# Editing an antibody against a nucleotidyl transferase domain

The starting design was an antibody Fv set against a Bacteroidota protein containing a polymerase nucleotidyl transferase domain.

Target sequence: MIGKELANNIIEVLLPYMPSKIGIFGSYARNENKEGSDLDILISLKKPISLLKLVQLQQTLTDDLGIPVDLVTENSLKNPRLKQFIYHDLVTIYNEEE

Starting design: VH: EVQLVESGGGLVQPGGSLRLSCAASGFTLSSYYMHWVRQAPGKGLEWVARIRPSDGNTNYADSVKGRFTISADTSKNTAYLQMNSLRAEDTAVYYCARDRRLYPSLTFAYWGQGTLVTVSS VL: DIQMTQSPSSLSASVGDRVTITCRASQDIFALLAWYQQKPGKAPKLLIYSADKLESGVPSRFSGSGSGTDFTLTISSLQPEDFATYYCQQGDSPPVTFGQGTKVEIK

Modelled complex:
Amino acid sequence: MIGKELANNIIEVLLPYMPSKIGIFGSYARNENKEGSDLDILISLKKPISLLKLVQLQQTLTDDLGIPVDLVTENSLKNPRLKQFIYHDLVTIYNEEE
Amino acid sequence: EVQLVESGGGLVQPGGSLRLSCAASGFTLSSYYMHWVRQAPGKGLEWVARIRPSDGNTNYADSVKGRFTISADTSKNTAYLQMNSLRAEDTAVYYCARDRRLYPSLTFAYWGQGTLVTVSS
Amino acid sequence: DIQMTQSPSSLSASVGDRVTITCRASQDIFALLAWYQQKPGKAPKLLIYSADKLESGVPSRFSGSGSGTDFTLTISSLQPEDFATYYCQQGDSPPVTFGQGTKVEIK
Repeated sequence: MIGKELANNIIEVLLPYMPSKIGIFGSYARNENKEGSDLDILISLKKPISLLKLVQLQQTLTDDLGIPVDLVTENSLKNPRLKQFIYHDLVTIYNEEE
Repeated sequence: EVQLVESGGGLVQPGGSLRLSCAASGFTLSSYYMHWVRQAPGKGLEWVARIRPSDGNTNYADSVKGRFTISADTSKNTAYLQMNSLRAEDTAVYYCARDRRLYPSLTFAYWGQGTLVTVSS
Repeated sequence: DIQMTQSPSSLSASVGDRVTITCRASQDIFALLAWYQQKPGKAPKLLIYSADKLESGVPSRFSGSGSGTDFTLTISSLQPEDFATYYCQQGDSPPVTFGQGTKVEIK
């Protein structure tokens, strides 16, 4: 399971952008991560952010956590098969409706 | 305990140069962005520059671009501000500051005591 | 550049009063706003980050609110040690910019 401290750090960095949801997918969500595995994060945003800001946030998470981070926005998911793959594994760590 | 101590301020003539130091203790410099923020006498706060010491990534305020250089020596846990072509409007107390724990918050939880730079004939 | 405008420039209030300071950004900065307190001869001290989050060790009488372009710092019951100048600061993008400051004087 994703540790409480890790989840809280991710939320603290991303929460100022007022996301509706934040989730983890991929190997970390499946507890199959190994040394060097990417931490895959899906973020659902109410207001768009620039690609430059998204890249900056990804780098910040990588630097702070010491883990390679892949930060993906929900509205950037155009491929239905990739979307199904991501949602199959998705572990929600933040949902504003809760 | 996190501490930042600035040094190197003083009186300098217009057109001169000065190097400020920010000695850090209680944390590893390479893990954070380091900033310089200045305050002219009786005035508000003005951000000057930042560096991420881990990769040398920098940004500068337009008012100092081409004249000031921020750098870091991680082996000494110290950040620097090299100030060239100094002008009267650069007269200020210069603070070094560390970001809050998470980048890119651009939020300064730790500040030094400041060092005064006076640019005067 | 994102310009930050504080209001008022100064105010006088009595101990126990509720004090409100506002800050407006020239463009949407989401919740990426910080508030600082500065006393004469001292470095600024972080009070509020991410618009409404209280920094560790800061008294609970301080609170922040707002998002987008309009933000507020509130001191619920002014204390003698709160005599200071307060600055807002956007953390959305470089160059980092501050409001012009609000001086709080105790009457």

Residues are numbered sequentially along each chain. All structures and outcomes here were computed from modelled complexes, and none was measured.

The heavy chain faced acidic target helices. Heavy R100 and R101 formed salt bridges with E12, and heavy R52 with D63, while heavy L102 rested on D64 and heavy P104 on L57 and T60.

The light chain covered a greasier patch. Light F30, A31 and L32 lay across the target's P16, Y17 and M18, with F30 also reaching loop residues K47 and I49. Light D28 paired with target K47, and light D92 hydrogen-bonded to target K53.

## Trial 1: Light 30 and 32

Light F30L and L32F, both in CDR-L1, were together predicted to be helpful, and the variant became the current lead. L30 kept target Y17 and M18 but let go of K47 and I49, while F32 covered P16 and Y17 as leucine had. Heavy R101 gained a salt bridge to target D64, and light Y49 a hydrogen bond to E12. Moving the ring may have reseated the whole Fv.

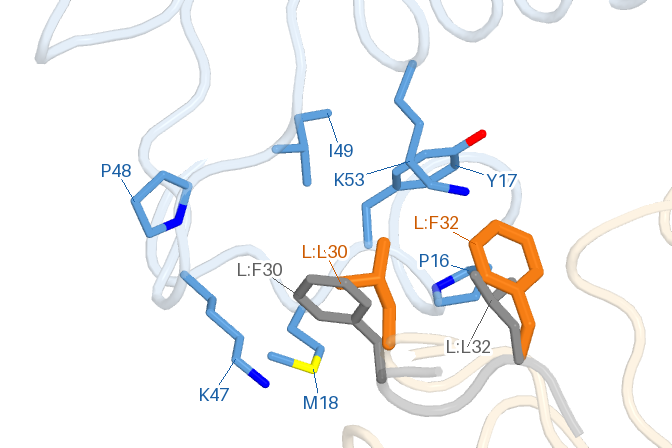
Light F30L and L32F near target P16, Y17, M18 and K47, with old side chains gray, new ones orange and target residues blue. Here and below, any dashes link polar atoms that lie close in one sampled model; the discussion ignores those that don't recur across predictions.

## Trial 2: Light 28 and 30

With light D28Q and L30R, predicted affinity was far lower. No reliable pose emerged. The edits removed the acid paired with target K47 and put a positive charge near that lysine, where leucine had covered Y17 and M18. Either could have hurt.

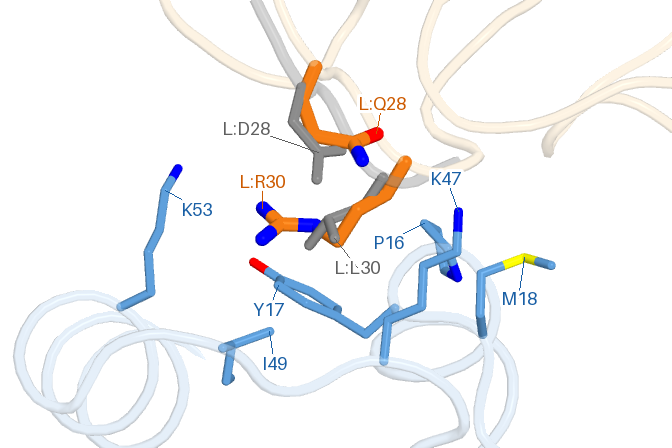
Light D28Q and L30R near target Y17, M18 and K47.

## Trial 3: Heavy 104, light 28 and 30

Heavy P104G with light D28N and L30F was expected to be a much weaker binder, and the model could not place it confidently. Asparagine lacks the charge that D28 offered target K47. Heavy P104 had no consistent contact to lose, though glycine may have loosened CDR-H3.

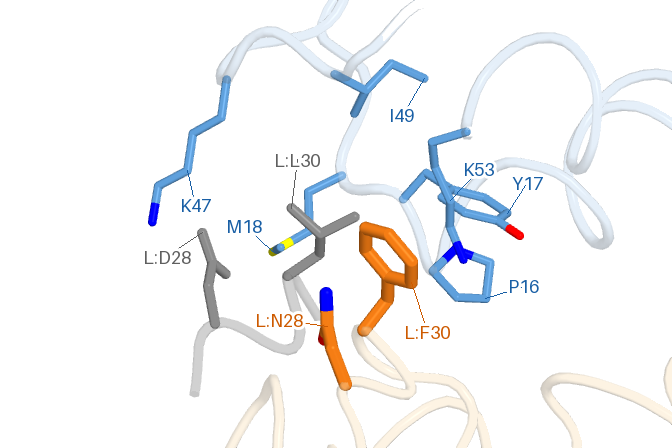
Light D28N and L30F beside target Y17, M18, K47 and I49.

## Trial 4: Heavy 103, light 50

The pairing of heavy Y103K and light S50D was predicted to be very harmful, leaving the pose uncertain. Y103 had lain against target V13, T60 and D64, and S50 had grazed L15 and P16. Both edits put charges beside partly nonpolar surface, where shedding water could be costly.

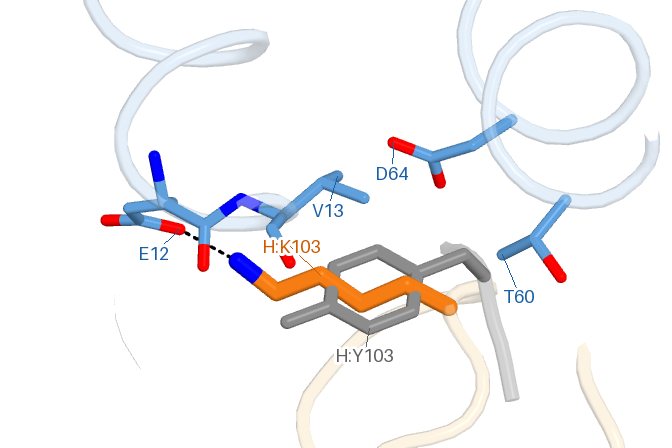
Heavy Y103K among target E12, V13, T60 and D64.

## Trial 5: Heavy 100 and 103

Predicted affinity was higher with heavy R100K and Y103A, making this the current lead. K100 only brushed target E12, where arginine had formed a salt bridge. A103 stayed against T60 and D64 and added a backbone hydrogen bond to D64, while heavy R101 settled onto V13 and D64. Removing the ring plausibly let CDR-H3 approach more closely.

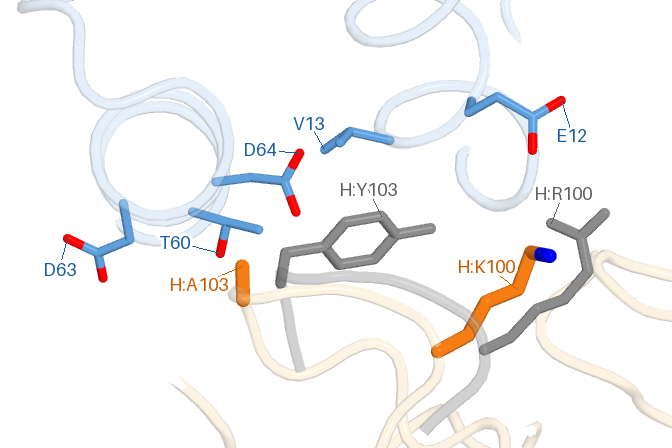
Heavy R100K and Y103A facing target E12, V13, T60 and D64.

## Trial 6: Light 30 and 32

Light L30Y and F32G gave a far lower predicted affinity. No dependable pose was found. Glycine left no side chain to cover target P16 and Y17, and a bulkier, more polar tyrosine at 30 apparently could not compensate.

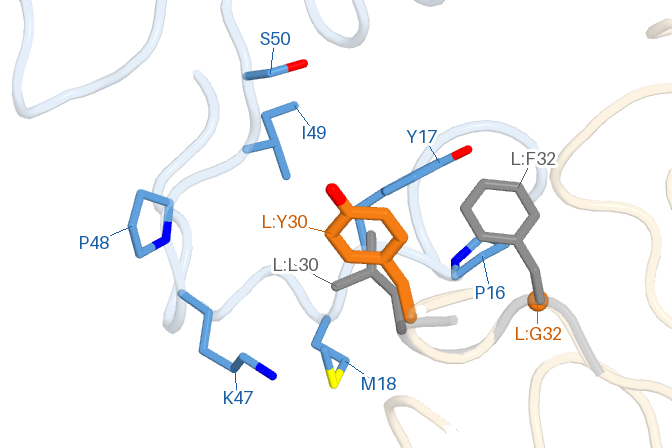
Light L30Y and F32G by target P16, Y17 and M18.

## Trial 7: Heavy 101 and 102, light 50

Combining heavy R101Q and L102N with light S50K was predicted to be very harmful. The model settled on no convincing arrangement. R101 had hydrogen-bonded to target N9, leaned on V13 and paired with D64, and glutamine offers neither its reach nor its charge. The other edits disturbed side chains resting on target D64 and P16, so the cause is unresolved.

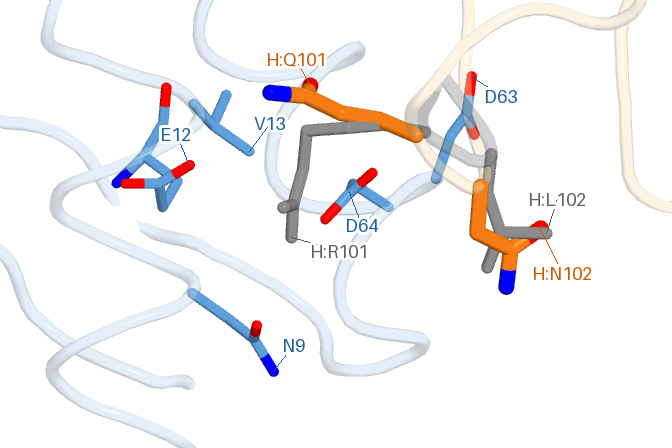
Heavy R101Q and L102N, overlaid on the lead's pose, near target N9, V13 and D64.

## Trial 8: Heavy 101 and 102

The variant with heavy R101H and L102Y was expected to be a weaker binder. H101 hydrogen-bonded to target E12 but gave up N9, V13 and D64. Y102 still touched D64, without the earlier backbone hydrogen bond. A short, mostly neutral histidine seems unable to span what arginine did.

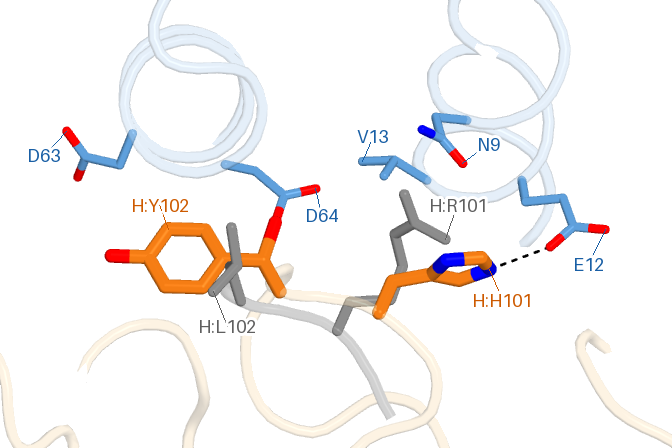
Heavy R101H and L102Y near target N9, E12, V13 and D64.

## Trial 9: Heavy 101, light 92

Predicted affinity was much lower after heavy R101G and light D92G, and the pose became unreliable. Each chain lost a charged partner for the target: R101 had paired with D64, and D92 in CDR-L3 with K53. The glycines may also have made both loops floppier.

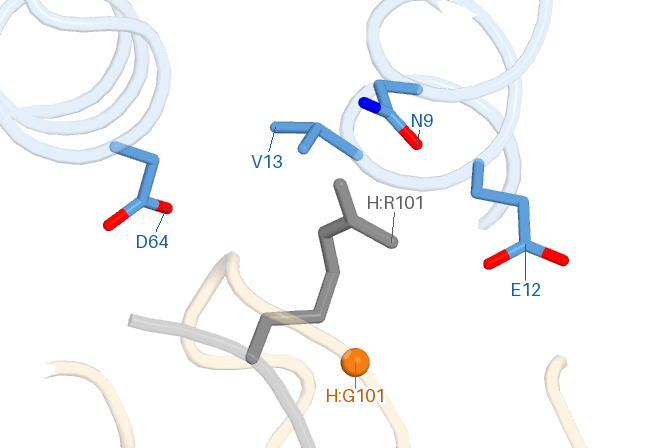
Heavy R101G opposite target N9, E12, V13 and D64.

## Trial 10: Heavy 103, light 30 and 32

Heavy A103R with light L30F and F32M was predicted to be strongly harmful. R103 formed a salt bridge with target D63, F30 regained K47 and I49, and M32 kept P16 and Y17. However, heavy 103 and R101 both left D64, and R101 also left V13. The new contacts apparently did not repay those losses.

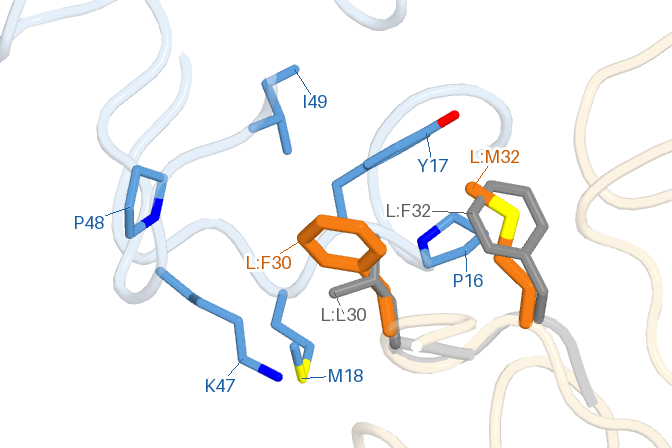
Light L30F and F32M against target P16, Y17, M18, K47 and I49.

## Trial 11: Light 30 and 32

Light L30F and F32L, restoring the starting pair, produced what was expected to be a much weaker binder. F30 again reached target K47 and I49. Across the interface, heavy A103 lost D64 and heavy R101 paired with E12. This suggests that the CDR-L1 pair influences how the heavy chain sits.

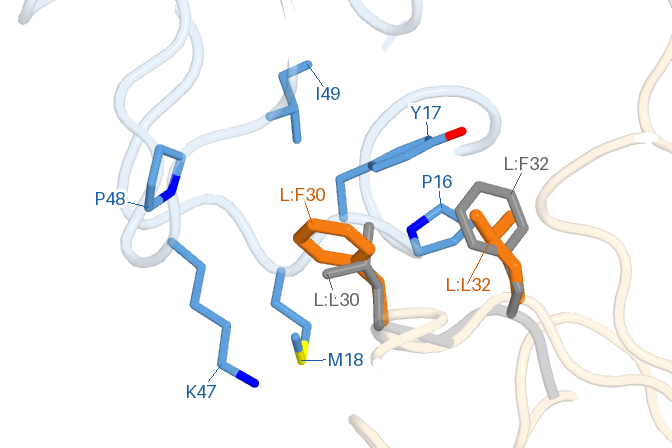
Light L30F and F32L over target P16, Y17, M18, K47 and I49.

## Trial 12: Heavy 104 and 107

Heavy P104A and T107V were predicted to be helpful and were carried into the current lead. Neither CDR-H3 position touched the target consistently, before or after, so contacts do not explain the gain. A change in loop shape is one possibility.

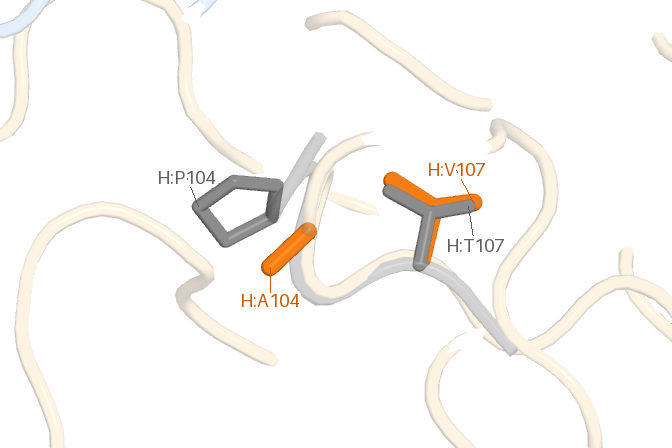
Heavy P104A and T107V, with no target residue close enough to draw.

## Trial 13: Light 30 and 32

For light L30Y and F32L, predicted affinity was far lower. Y30 touched target Y17 and I49 but lost M18. L32 kept P16 and Y17, yet light Y49, S50 and K53 lost their nonpolar contacts with target E12, P16 and L15, respectively. A ring at 30 with none at 32 again seemed to seat the light chain less well.

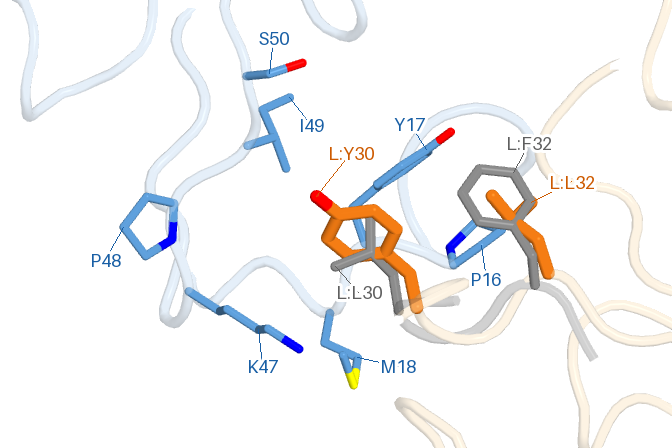
Light L30Y and F32L beside target P16, Y17, M18 and I49.

## Trial 14: Heavy 102 and 106, light 52

Heavy L102P and L106P with light D52S yielded an expected stronger binder, which took over as the current lead. P102 stayed against target D64 but lost its backbone hydrogen bond, as proline has no amide hydrogen. The backbone of heavy A104 now bonded to D64, and A104 also touched V13. Heavy 106 and light 52 made no lasting target contact. The prolines may have stiffened CDR-H3 in a suitable shape, though no edit was isolated.

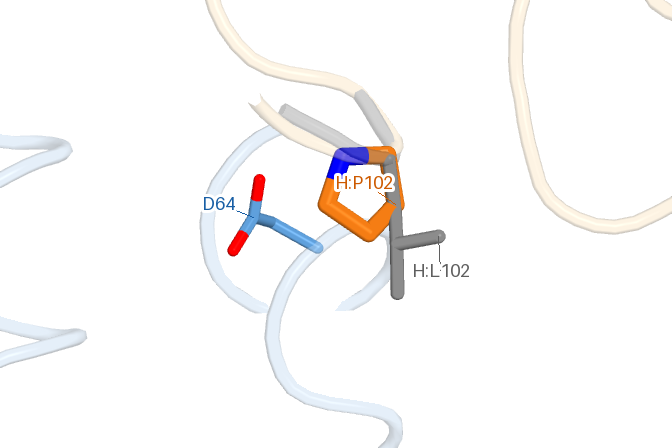
Heavy L102P next to target D64.

## Trial 15: Heavy 53, light 30

Together, heavy P53A and light L30G were predicted to be harmful. Heavy 53, in CDR-H2, had no regular target contact in either form. G30 merely skimmed target P16 and M18, where leucine had covered Y17 and M18, and light D92 lost its salt bridge to target K53. The light chain probably needed some bulk at 30.

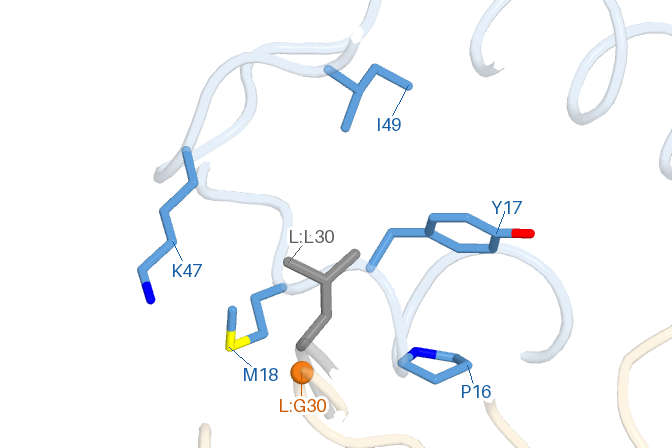
Light L30G near target P16, Y17 and M18.

## Trial 16: Heavy 101, light 49

Predicted affinity was lower with heavy R101F and light Y49L. F101 kept nonpolar contact with target E12 and V13 but lost the hydrogen bond to N9 and the salt bridge to D64. Leucine at light framework position 49 lost tyrosine's hydrogen bond to E12. Greasy side chains appear to be poor substitutes beside these polar residues.

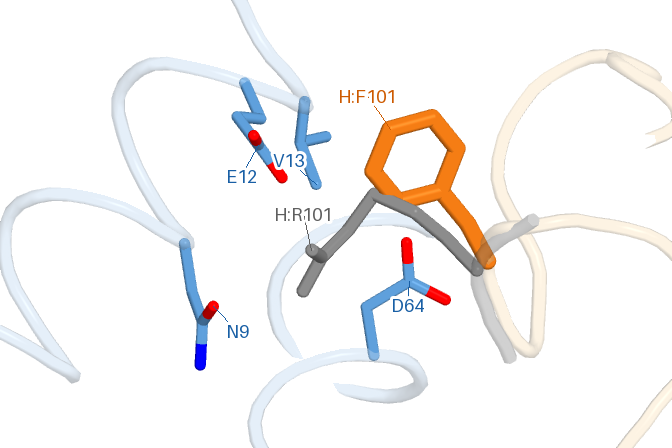
Heavy R101F near target N9, E12, V13 and D64.

## What this target wants

The best design came from trial 14. It had a confidently modelled interface and was expected to be a much stronger binder than the start. It carried heavy R100K, L102P, Y103A, P104A, L106P and T107V, plus light F30L, L32F and D52S.

Final design: VH: EVQLVESGGGLVQPGGSLRLSCAASGFTLSSYYMHWVRQAPGKGLEWVARIRPSDGNTNYADSVKGRFTISADTSKNTAYLQMNSLRAEDTAVYYCARDKRPAASPVFAYWGQGTLVTVSS VL: DIQMTQSPSSLSASVGDRVTITCRASQDILAFLAWYQQKPGKAPKLLIYSASKLESGVPSRFSGSGSGTDFTLTISSLQPEDFATYYCQQGDSPPVTFGQGTKVEIK

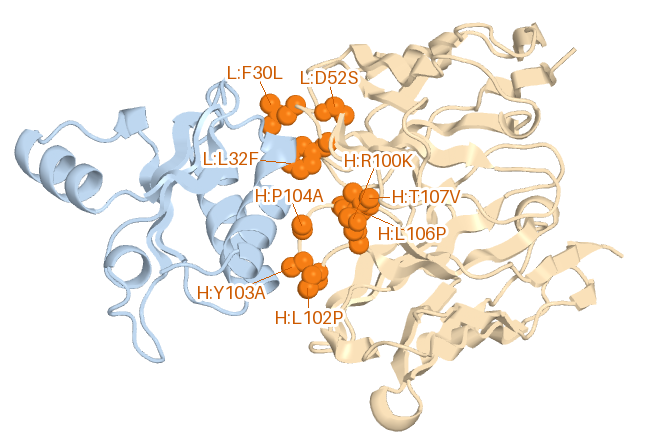
The final complex, with the target pale blue, the binder pale orange and side chains that differ from the start as orange spheres.

Since edits always came in groups, preferences at single positions remain inferences.

On the heavy chain, the predictions favor arginine at 101, long enough to reach target N9, lie across V13 and pair with D64. They favor compact residues after it, with proline at 102 and alanines at 103 and 104, whose backbones hydrogen-bond to D64.

On the light chain, they favor leucine at 30 and phenylalanine at 32 over target P16, Y17 and M18, with A31 bonding backbone to backbone with P16. Around that patch, the best model kept light D28 and D92 opposite target K47 and K53, and light Y49 and K53 opposite target E12.

The predictions argue against replacing heavy R101, removing those light-chain acids, putting long basic residues at heavy 103 or charges at light 50, and moving the ring from light 32 to 30. Extra contacts with target I49 or D63 did not by themselves signal higher predicted affinity.